The binder covered a stretch of β-strands on the protein SEC13 homolog, along with neighbouring loops and a short helical segment. This surface mixes aliphatic and aromatic side chains with exposed backbone and a few charges, and the 88-residue minibinder met it mainly through helices 1 and 3.

Target sequence: CIAVTNTLSHDAQMDYYGTRLATCSSDRSVKIFDVKNGGQILVADLRGHEGPVWQVGWAHPMYGNMVASCSYDRKVIIWKEENGTWDKMYEYTGHDSSGTEVGHSAP

Starting binder: MERELVSILLIVLDMLRRNLKRDYGIPESEVTYEKVIKIYRELDKKGEIRGPQSRSLYEFIKKKFFPNDDDEESLFKELPPEDFPPLQ

The two are predicted to dock like this:
């Protein structure tokens, strides 16, 4: 039950200390796990993406506990943890929201 | 450059570096952060960036941090050394 989303996960990255795992998934989530004693315990479920999330990355710990995620929704979201709570700190939406992205439009 | 912006840049550069390995077979050990930008700039000129995530990531940092191709050298002087020892 610790890794319930692994069949849909597109990326999984350990933090720099090897104590946390970040995953991202087609279910539009970014999940944070504590890694200890050979197991993984879900500690956060980050919601904000509107499509499958394909990549995740950790910040260097000198900058705090931060994770970036990117998705087919054309967003890059930066998440930051403070006092055990993760919040969206920054959100970038890819260009051309008024123009149609040609490669993704289906007739 | 603000501390939070440096963090954002480094995260995205790491993600793009992983994509160079995934999409082009380039080992991460052969590529510094500065080289990541240079490689994607060349790929962008040729229209060869693979995957919408890599295009979105590159567009984000180019627009935010590298609006001119000449700015990257001074920006990289503000970054920590890439050879921080990993815990793994």
């Amino acid at each position: 039950c610790i890794a319930v989303t692994n069949t849909l996960s597109h990326d999984a990255q350990m933090d720099y200390y090897g104590t946390r795992l970040a995953t991202c998934s087609s279910d539009r989530s970014v999940k944070i796990f504590d890694v200890k004693n050979g197991g993984q315990i879900l500690v956060a479920d980050l919601r904000g993406h509107e499509g499958p999330v394909w990549q995740v990355g950790w910040a260097h710990p000198m900058y705090g506990n931060m994770v970036a995620s990117c998705s087919y929704d054309r967003k890059v979201i930066i998440w930051k943890e403070e006092n055990g709570t993760w919040d969206k700190m920054y959100e970038y939406t890819g260009h051309d929201s008024s123009g149609t992205e040609v490669g993704h439009s289906a007739p | 450059m603000e501390r939070e912006l440096v963090s954002i840049l480094l995260i995205v550069l790491d993600m793009l570096r992983r994509n160079l390995k995934r999409d082009y077979g380039i080992p991460e050990s052969e590529v510094t952060y500065e080289k990541v930008i240079k490689i994607y700039r060349e790929l962008d000129k040729k229209g060869e960036i693979r995957g919408p995530q890599s295009r979105s990531l590159y567009e984000f940092i180019k627009k935010k941090f590298f609006p001119n191709d000449d700015d990257e050298e001074s920006l990289f002087k503000e970054l920590p050394p890439e050879d921080f020892p990993p815990l793994q």

All structures here were modelled, so every effect on binding is a prediction rather than a measurement. Each step was built on the baseline, meaning the best design up to that point.

## Step 1: Positions 18 and 60

The R18→K + F60→Y variant was predicted to bind less tightly than the baseline. In helix 1, R18 had formed a salt bridge with target D11 and a hydrogen bond to the target's V56 backbone. Lysine kept neither, perhaps because it lacks arginine's forked hydrogen-bonding head. In helix 3, the new tyrosine retained target V76 and Y92 but lost Y90.

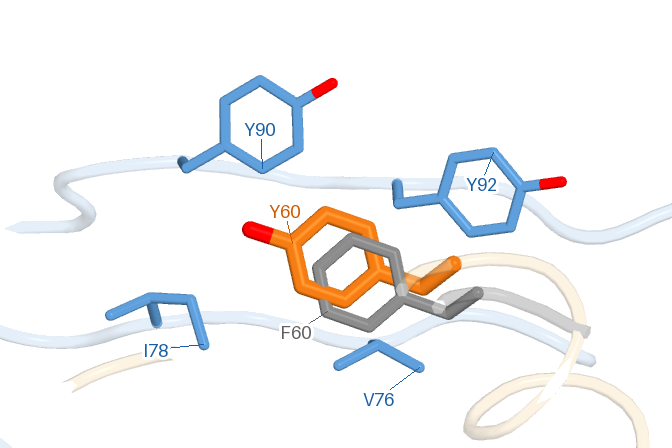
F60→Y near target V76, Y90 and Y92, with the old side chain gray, the new one orange and target residues blue. Each close-up shows one of several predicted models, with close polar atoms joined by dashes; some don't hold up in repeat predictions, and the text doesn't count them.

## Step 2: Positions 60 and 80

For F60→W + P80→A, the predicted outcome was a loss of affinity. Tryptophan hydrogen-bonded to target Y90 but left V76, suggesting that the larger ring fitted this hydrophobic patch poorly. The binder's loop residue P80 had only grazed target Y63.

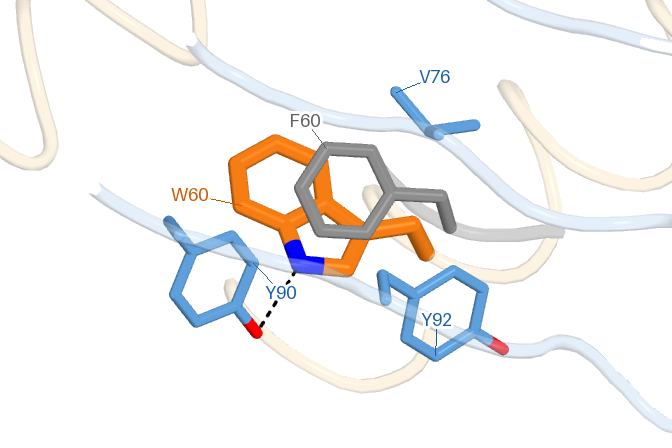
F60→W beside target V76, Y90 and Y92.

## Step 3: Positions 53 and 87

With Q53→L + L87→M, predicted binding stayed about level. In helix 3, leucine kept glutamine's packing against target W54, C70 and Y72 and added S71, so the amide seemed dispensable. The loop methionine lost a contact with target Y17.

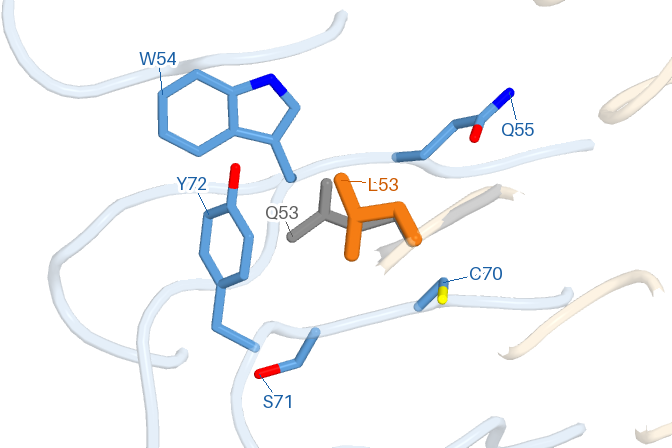
Q53→L among target W54, C70, S71 and Y72.

## Step 4: Positions 6 and 80

Making V6→F + P80→L would probably leave binding much as it was. Phenylalanine in helix 1 leaned on target Y63, as valine had, without finding another partner. The loop leucine made no lasting contact.

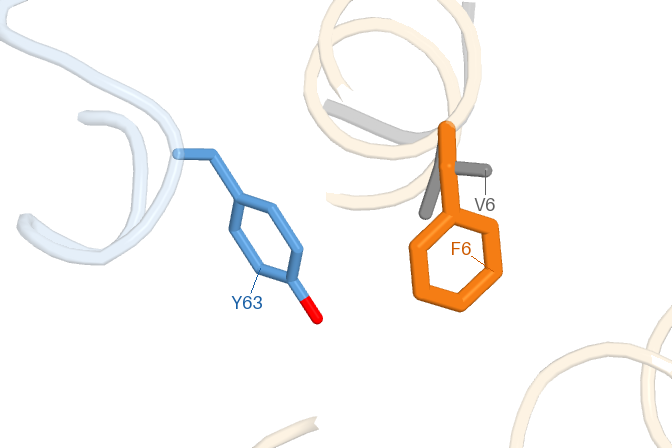
V6→F next to target Y63.

## Step 5: Positions 4 and 10

The E4→R + L10→Q variant was predicted to bind about as tightly as the baseline. Reversing the charge in helix 1 removed the salt bridge to target K80 but preserved packing on M89. Glutamine traded target Y63 for a hydrogen bond to the target's H60 backbone, which may have compensated.

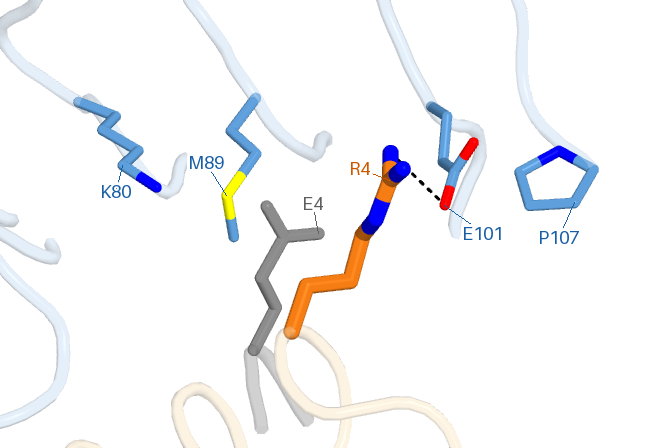
E4→R near target K80 and M89.

## Step 6: Positions 10 and 15

For L10→Y + M15→A, the prediction was a large loss of affinity. M15 had stretched from helix 1 across target Q55, V56, G57 and A68, whereas alanine only brushed Q55, probably leaving a cavity. The new tyrosine also lost leucine's contact with target Y63, so both edits could have contributed.

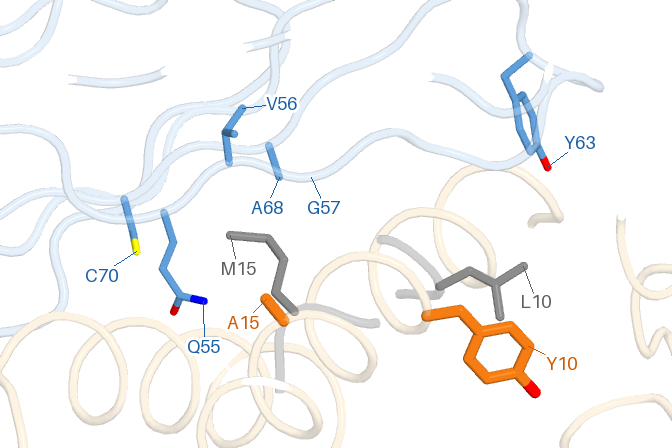
M15→A and L10→Y with target Q55, V56, G57, Y63 and A68.

## Step 7: Positions 22 and 52

Given R22→K + P52→K, modelled binding held roughly steady. Binder position 22 had no stable target contact either way. In helix 3, lysine rested against target Y72 as proline had, presumably using its hydrocarbon stem.

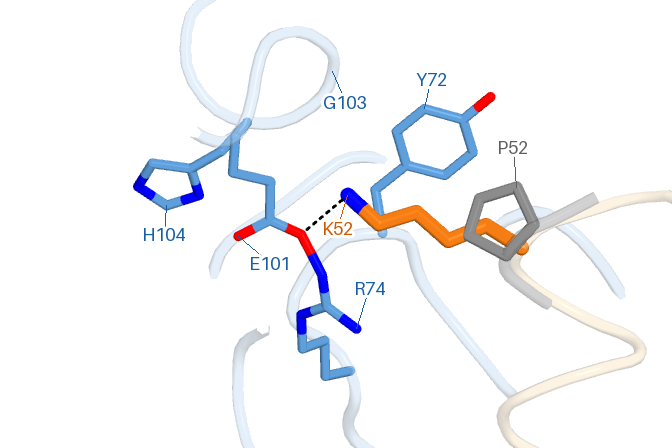
P52→K near target Y72 and R74.

## Step 8: Positions 7 and 87

Introducing S7→W + L87→F would probably weaken binding. Tryptophan reached the same target residues as serine, Y63 and M66, but its helix 1 neighbours suffered: R3 lost its hydrogen bond to the target's M62 backbone, and V6 left target Y63. That suggested crowding. The loop edit exchanged target Y17 for Y16.

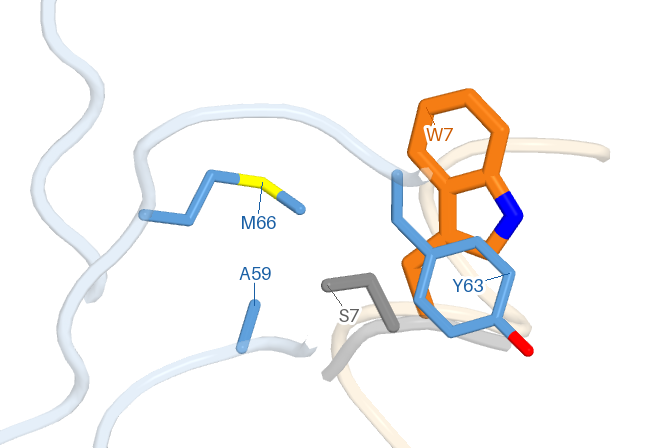
S7→W against target A59, Y63 and M66.

## Step 9: Positions 7 and 63

The S7→G + K63→H variant was predicted to bind more tightly than the baseline. Glycine made only light contact, yet binder E4 and I11 both gained packing on target M66, as though helix 1 could settle closer. In helix 3, histidine packed against target Y92, which lysine had only skimmed. Either edit could have been responsible, and both were carried forward.

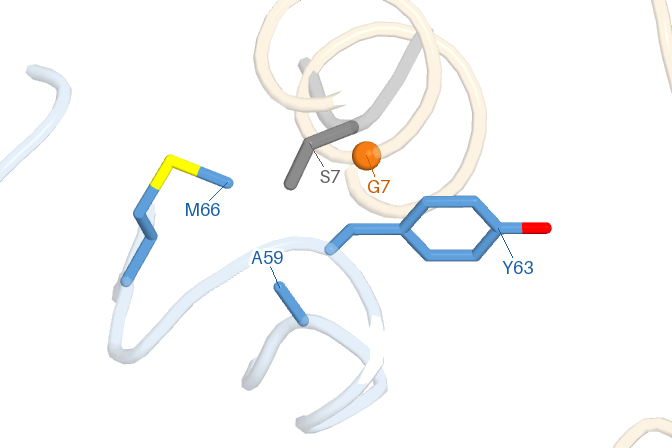
S7→G facing target A59, Y63 and M66.

## Step 10: Positions 6 and 86

For V6→L + P86→F, the predicted outcome was a gain of affinity. Leucine kept the contact with target Y63 and generally suits helices better than valine. The loop phenylalanine just reached target H60, and binder R55 picked up target S97, while a few other contacts disappeared. These shifts did not clearly explain the gain. Both edits joined the baseline.

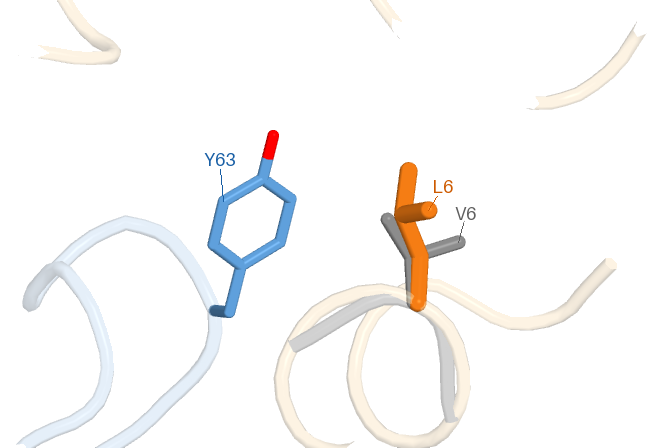
V6→L alongside target Y63.

## Step 11: Positions 5 and 59

With L5→E + E59→D, computed binding stayed about level. The helix 1 edit gave up packing on target Y90. In helix 3, the shorter aspartate lost the hydrogen bond to the target's H95 backbone and most contact with Y92. Both positions appeared peripheral.

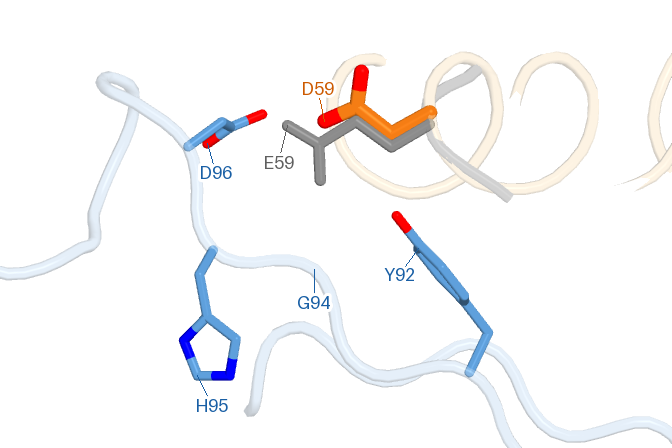
E59→D near target Y92 and H95.

## Step 12: Positions 15 and 87

Making M15→Y + L87→F would probably compromise binding severely. Tyrosine hydrogen-bonded to the backbone of target V56 and G57, but binder R18 lost its own bond to V56 and its packing on target Q13. The rigid ring may have displaced that arginine where flexible methionine had fitted. The loop phenylalanine picked up target Y16.

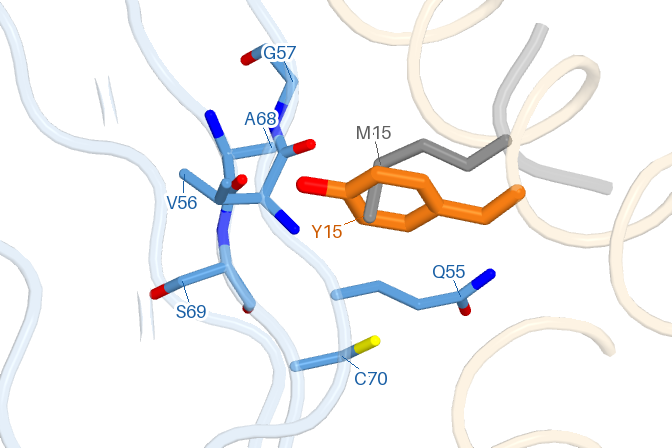
M15→Y over target Q55, V56 and G57.

## Step 13: Positions 59 and 64

The E59→M + K64→E variant was predicted to bind about as well as the baseline. Methionine gave up the hydrogen bond to the target's H95 backbone. Further along helix 3, the new glutamate hydrogen-bonded to target Y90 and added packing on Y92, possibly offsetting that loss.

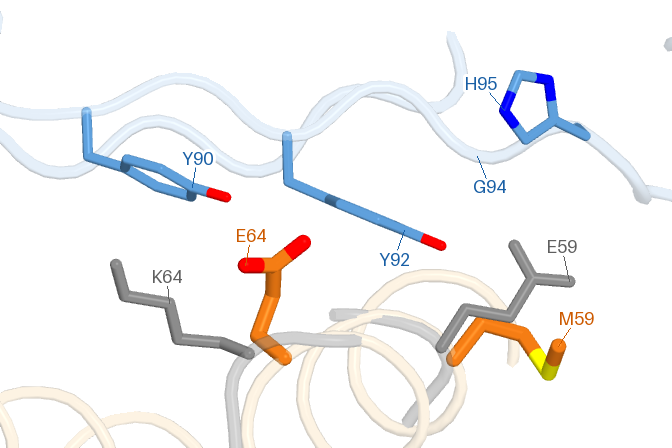
E59→M and K64→E around target Y90, Y92 and H95.

## Step 14: Positions 11 and 53

For I11→V + Q53→Y, the prediction was little change in affinity. The smaller valine in helix 1 lost target M66 but still covered G57, W58, A59 and A68. Tyrosine kept glutamine's partners and added target S71, again suggesting room for variety at binder position 53.

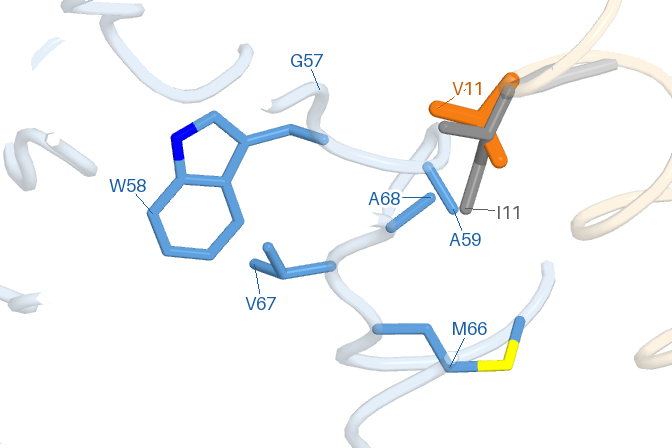
I11→V against target G57, W58, A59, M66 and A68.

## Step 15: Positions 57 and 60

Given L57→H + F60→Y, predicted binding dropped sharply. Histidine hydrogen-bonded to target Q55 and Y92 but lost V76, while tyrosine left target V76 and I78. Neither helix 3 residue now covered these hydrophobic side chains, and the new polar bonds apparently could not make up for it.

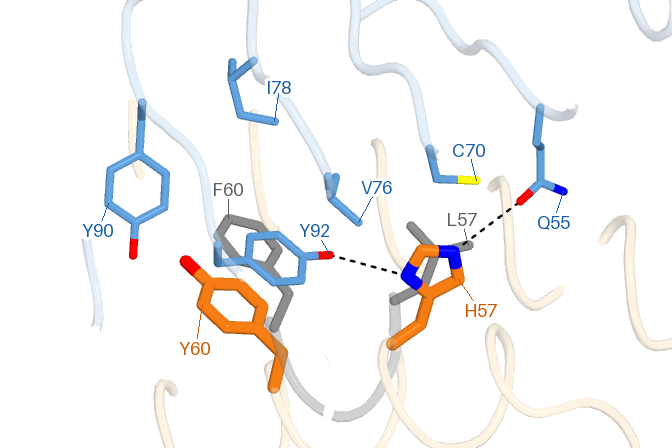
L57→H and F60→Y around target Q55, V76, I78 and Y92.

## Step 16: Positions 18 and 60

Introducing R18→E + F60→S would probably impair binding. Glutamate lost the salt bridge to target D11, which it would tend to repel, along with the bond to the target's V56 backbone. Serine retained target V76 and Y92 but no longer reached I78.

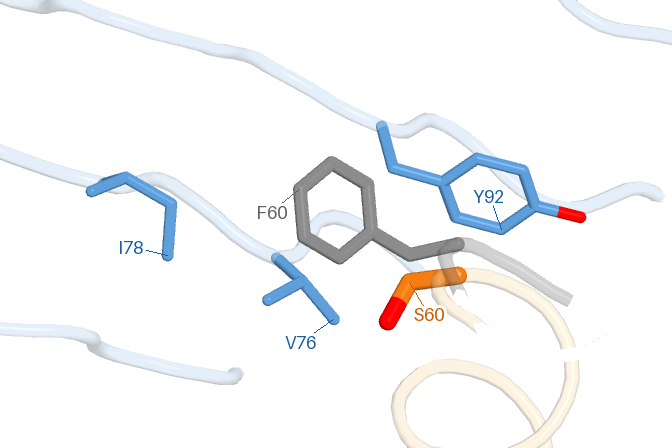
F60→S near target V76, I78 and Y92.

## Step 17: Positions 57 and 59

The L57→F + E59→P variant was predicted to bind more weakly than the baseline. Phenylalanine added target Q55, A68 and S69 to leucine's contacts, but binder L5 and I8 lost target Y90, perhaps because the larger ring shifted the fit. Proline lost the bond to the target's H95 backbone and may also have strained helix 3.

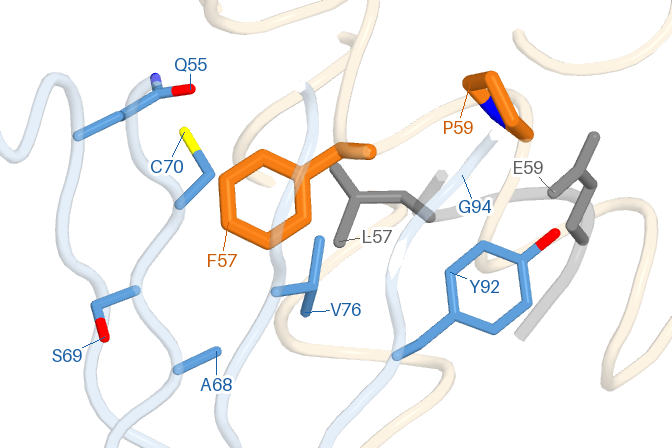
L57→F and E59→P with target Q55, A68, C70, V76 and Y92.

## Step 18: Positions 5 and 52

For L5→S + P52→D, the predicted affinity was essentially unchanged. These small polar residues gave up packing on target Y90 and Y72 respectively, suggesting that neither contact carried much weight.

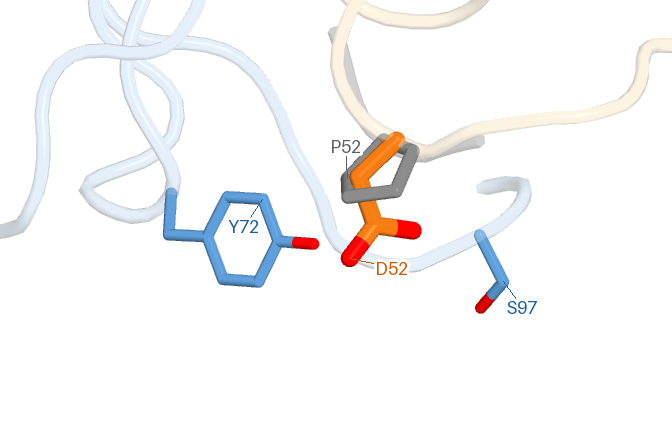
P52→D near target Y72 and S97.

## Step 19: Positions 55 and 60

With R55→Q + F60→N, modelled binding fell. The helix 3 glutamine lost target S97, although that contact had also vanished without penalty in steps 11, 14 and 18. Asparagine was the likelier cause, since it hydrogen-bonded to target Y90 but abandoned V76 and I78.

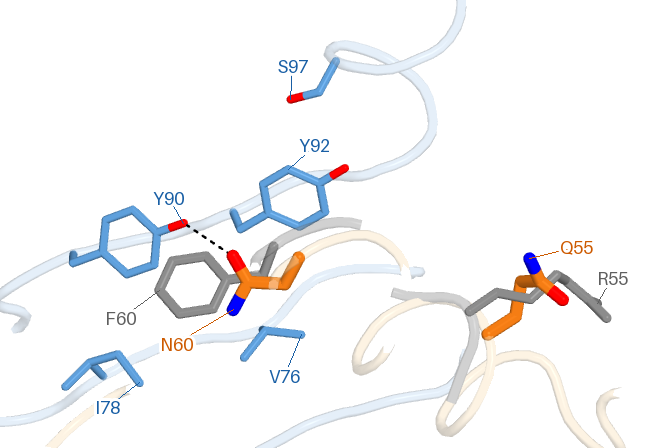
F60→N and R55→Q with target V76, I78, Y90, Y92 and S97.

## The best design

The best design came from step 10 and carried V6→L + S7→G + K63→H + P86→F. It was predicted to bind more tightly than the start, with a confidently modelled interface.

Final binder: MERELLGILLIVLDMLRRNLKRDYGIPESEVTYEKVIKIYRELDKKGEIRGPQSRSLYEFIKHKFFPNDDDEESLFKELPPEDFPFLQ

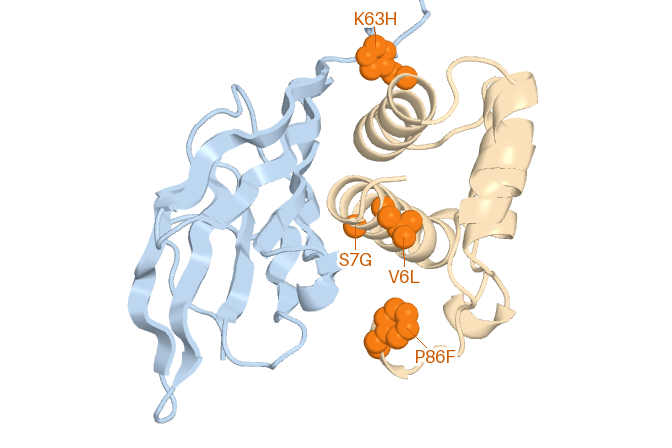
The final complex, with the target pale blue, the binder pale orange and side chains that differ from the start as orange spheres.

## What this target wants

Edits always came in pairs, so preferences at single positions are inferences. On binder helix 1, the predictions favored flexible, hydrophobic M15 over target Q55 to G57, with R18 reaching target D11 and the V56 backbone. They also favored a branched aliphatic residue at binder position 11, a very small one at 7 and leucine at 6.

On helix 3, they favored L57 and F60 covering the target's C70, V76, I78 and Y92 patch, with binder H63 beside Y92. Binder positions 4, 5, 22, 52, 53 and 64 looked tolerant, as did 59, with proline in doubt.

The predictions argued against bulk at binder position 7, a stub or an aromatic ring at 15, losing arginine at 18, and polar or larger residues at 57 and 60. At the core of this interface, new hydrogen bonds did not make up for lost hydrophobic packing.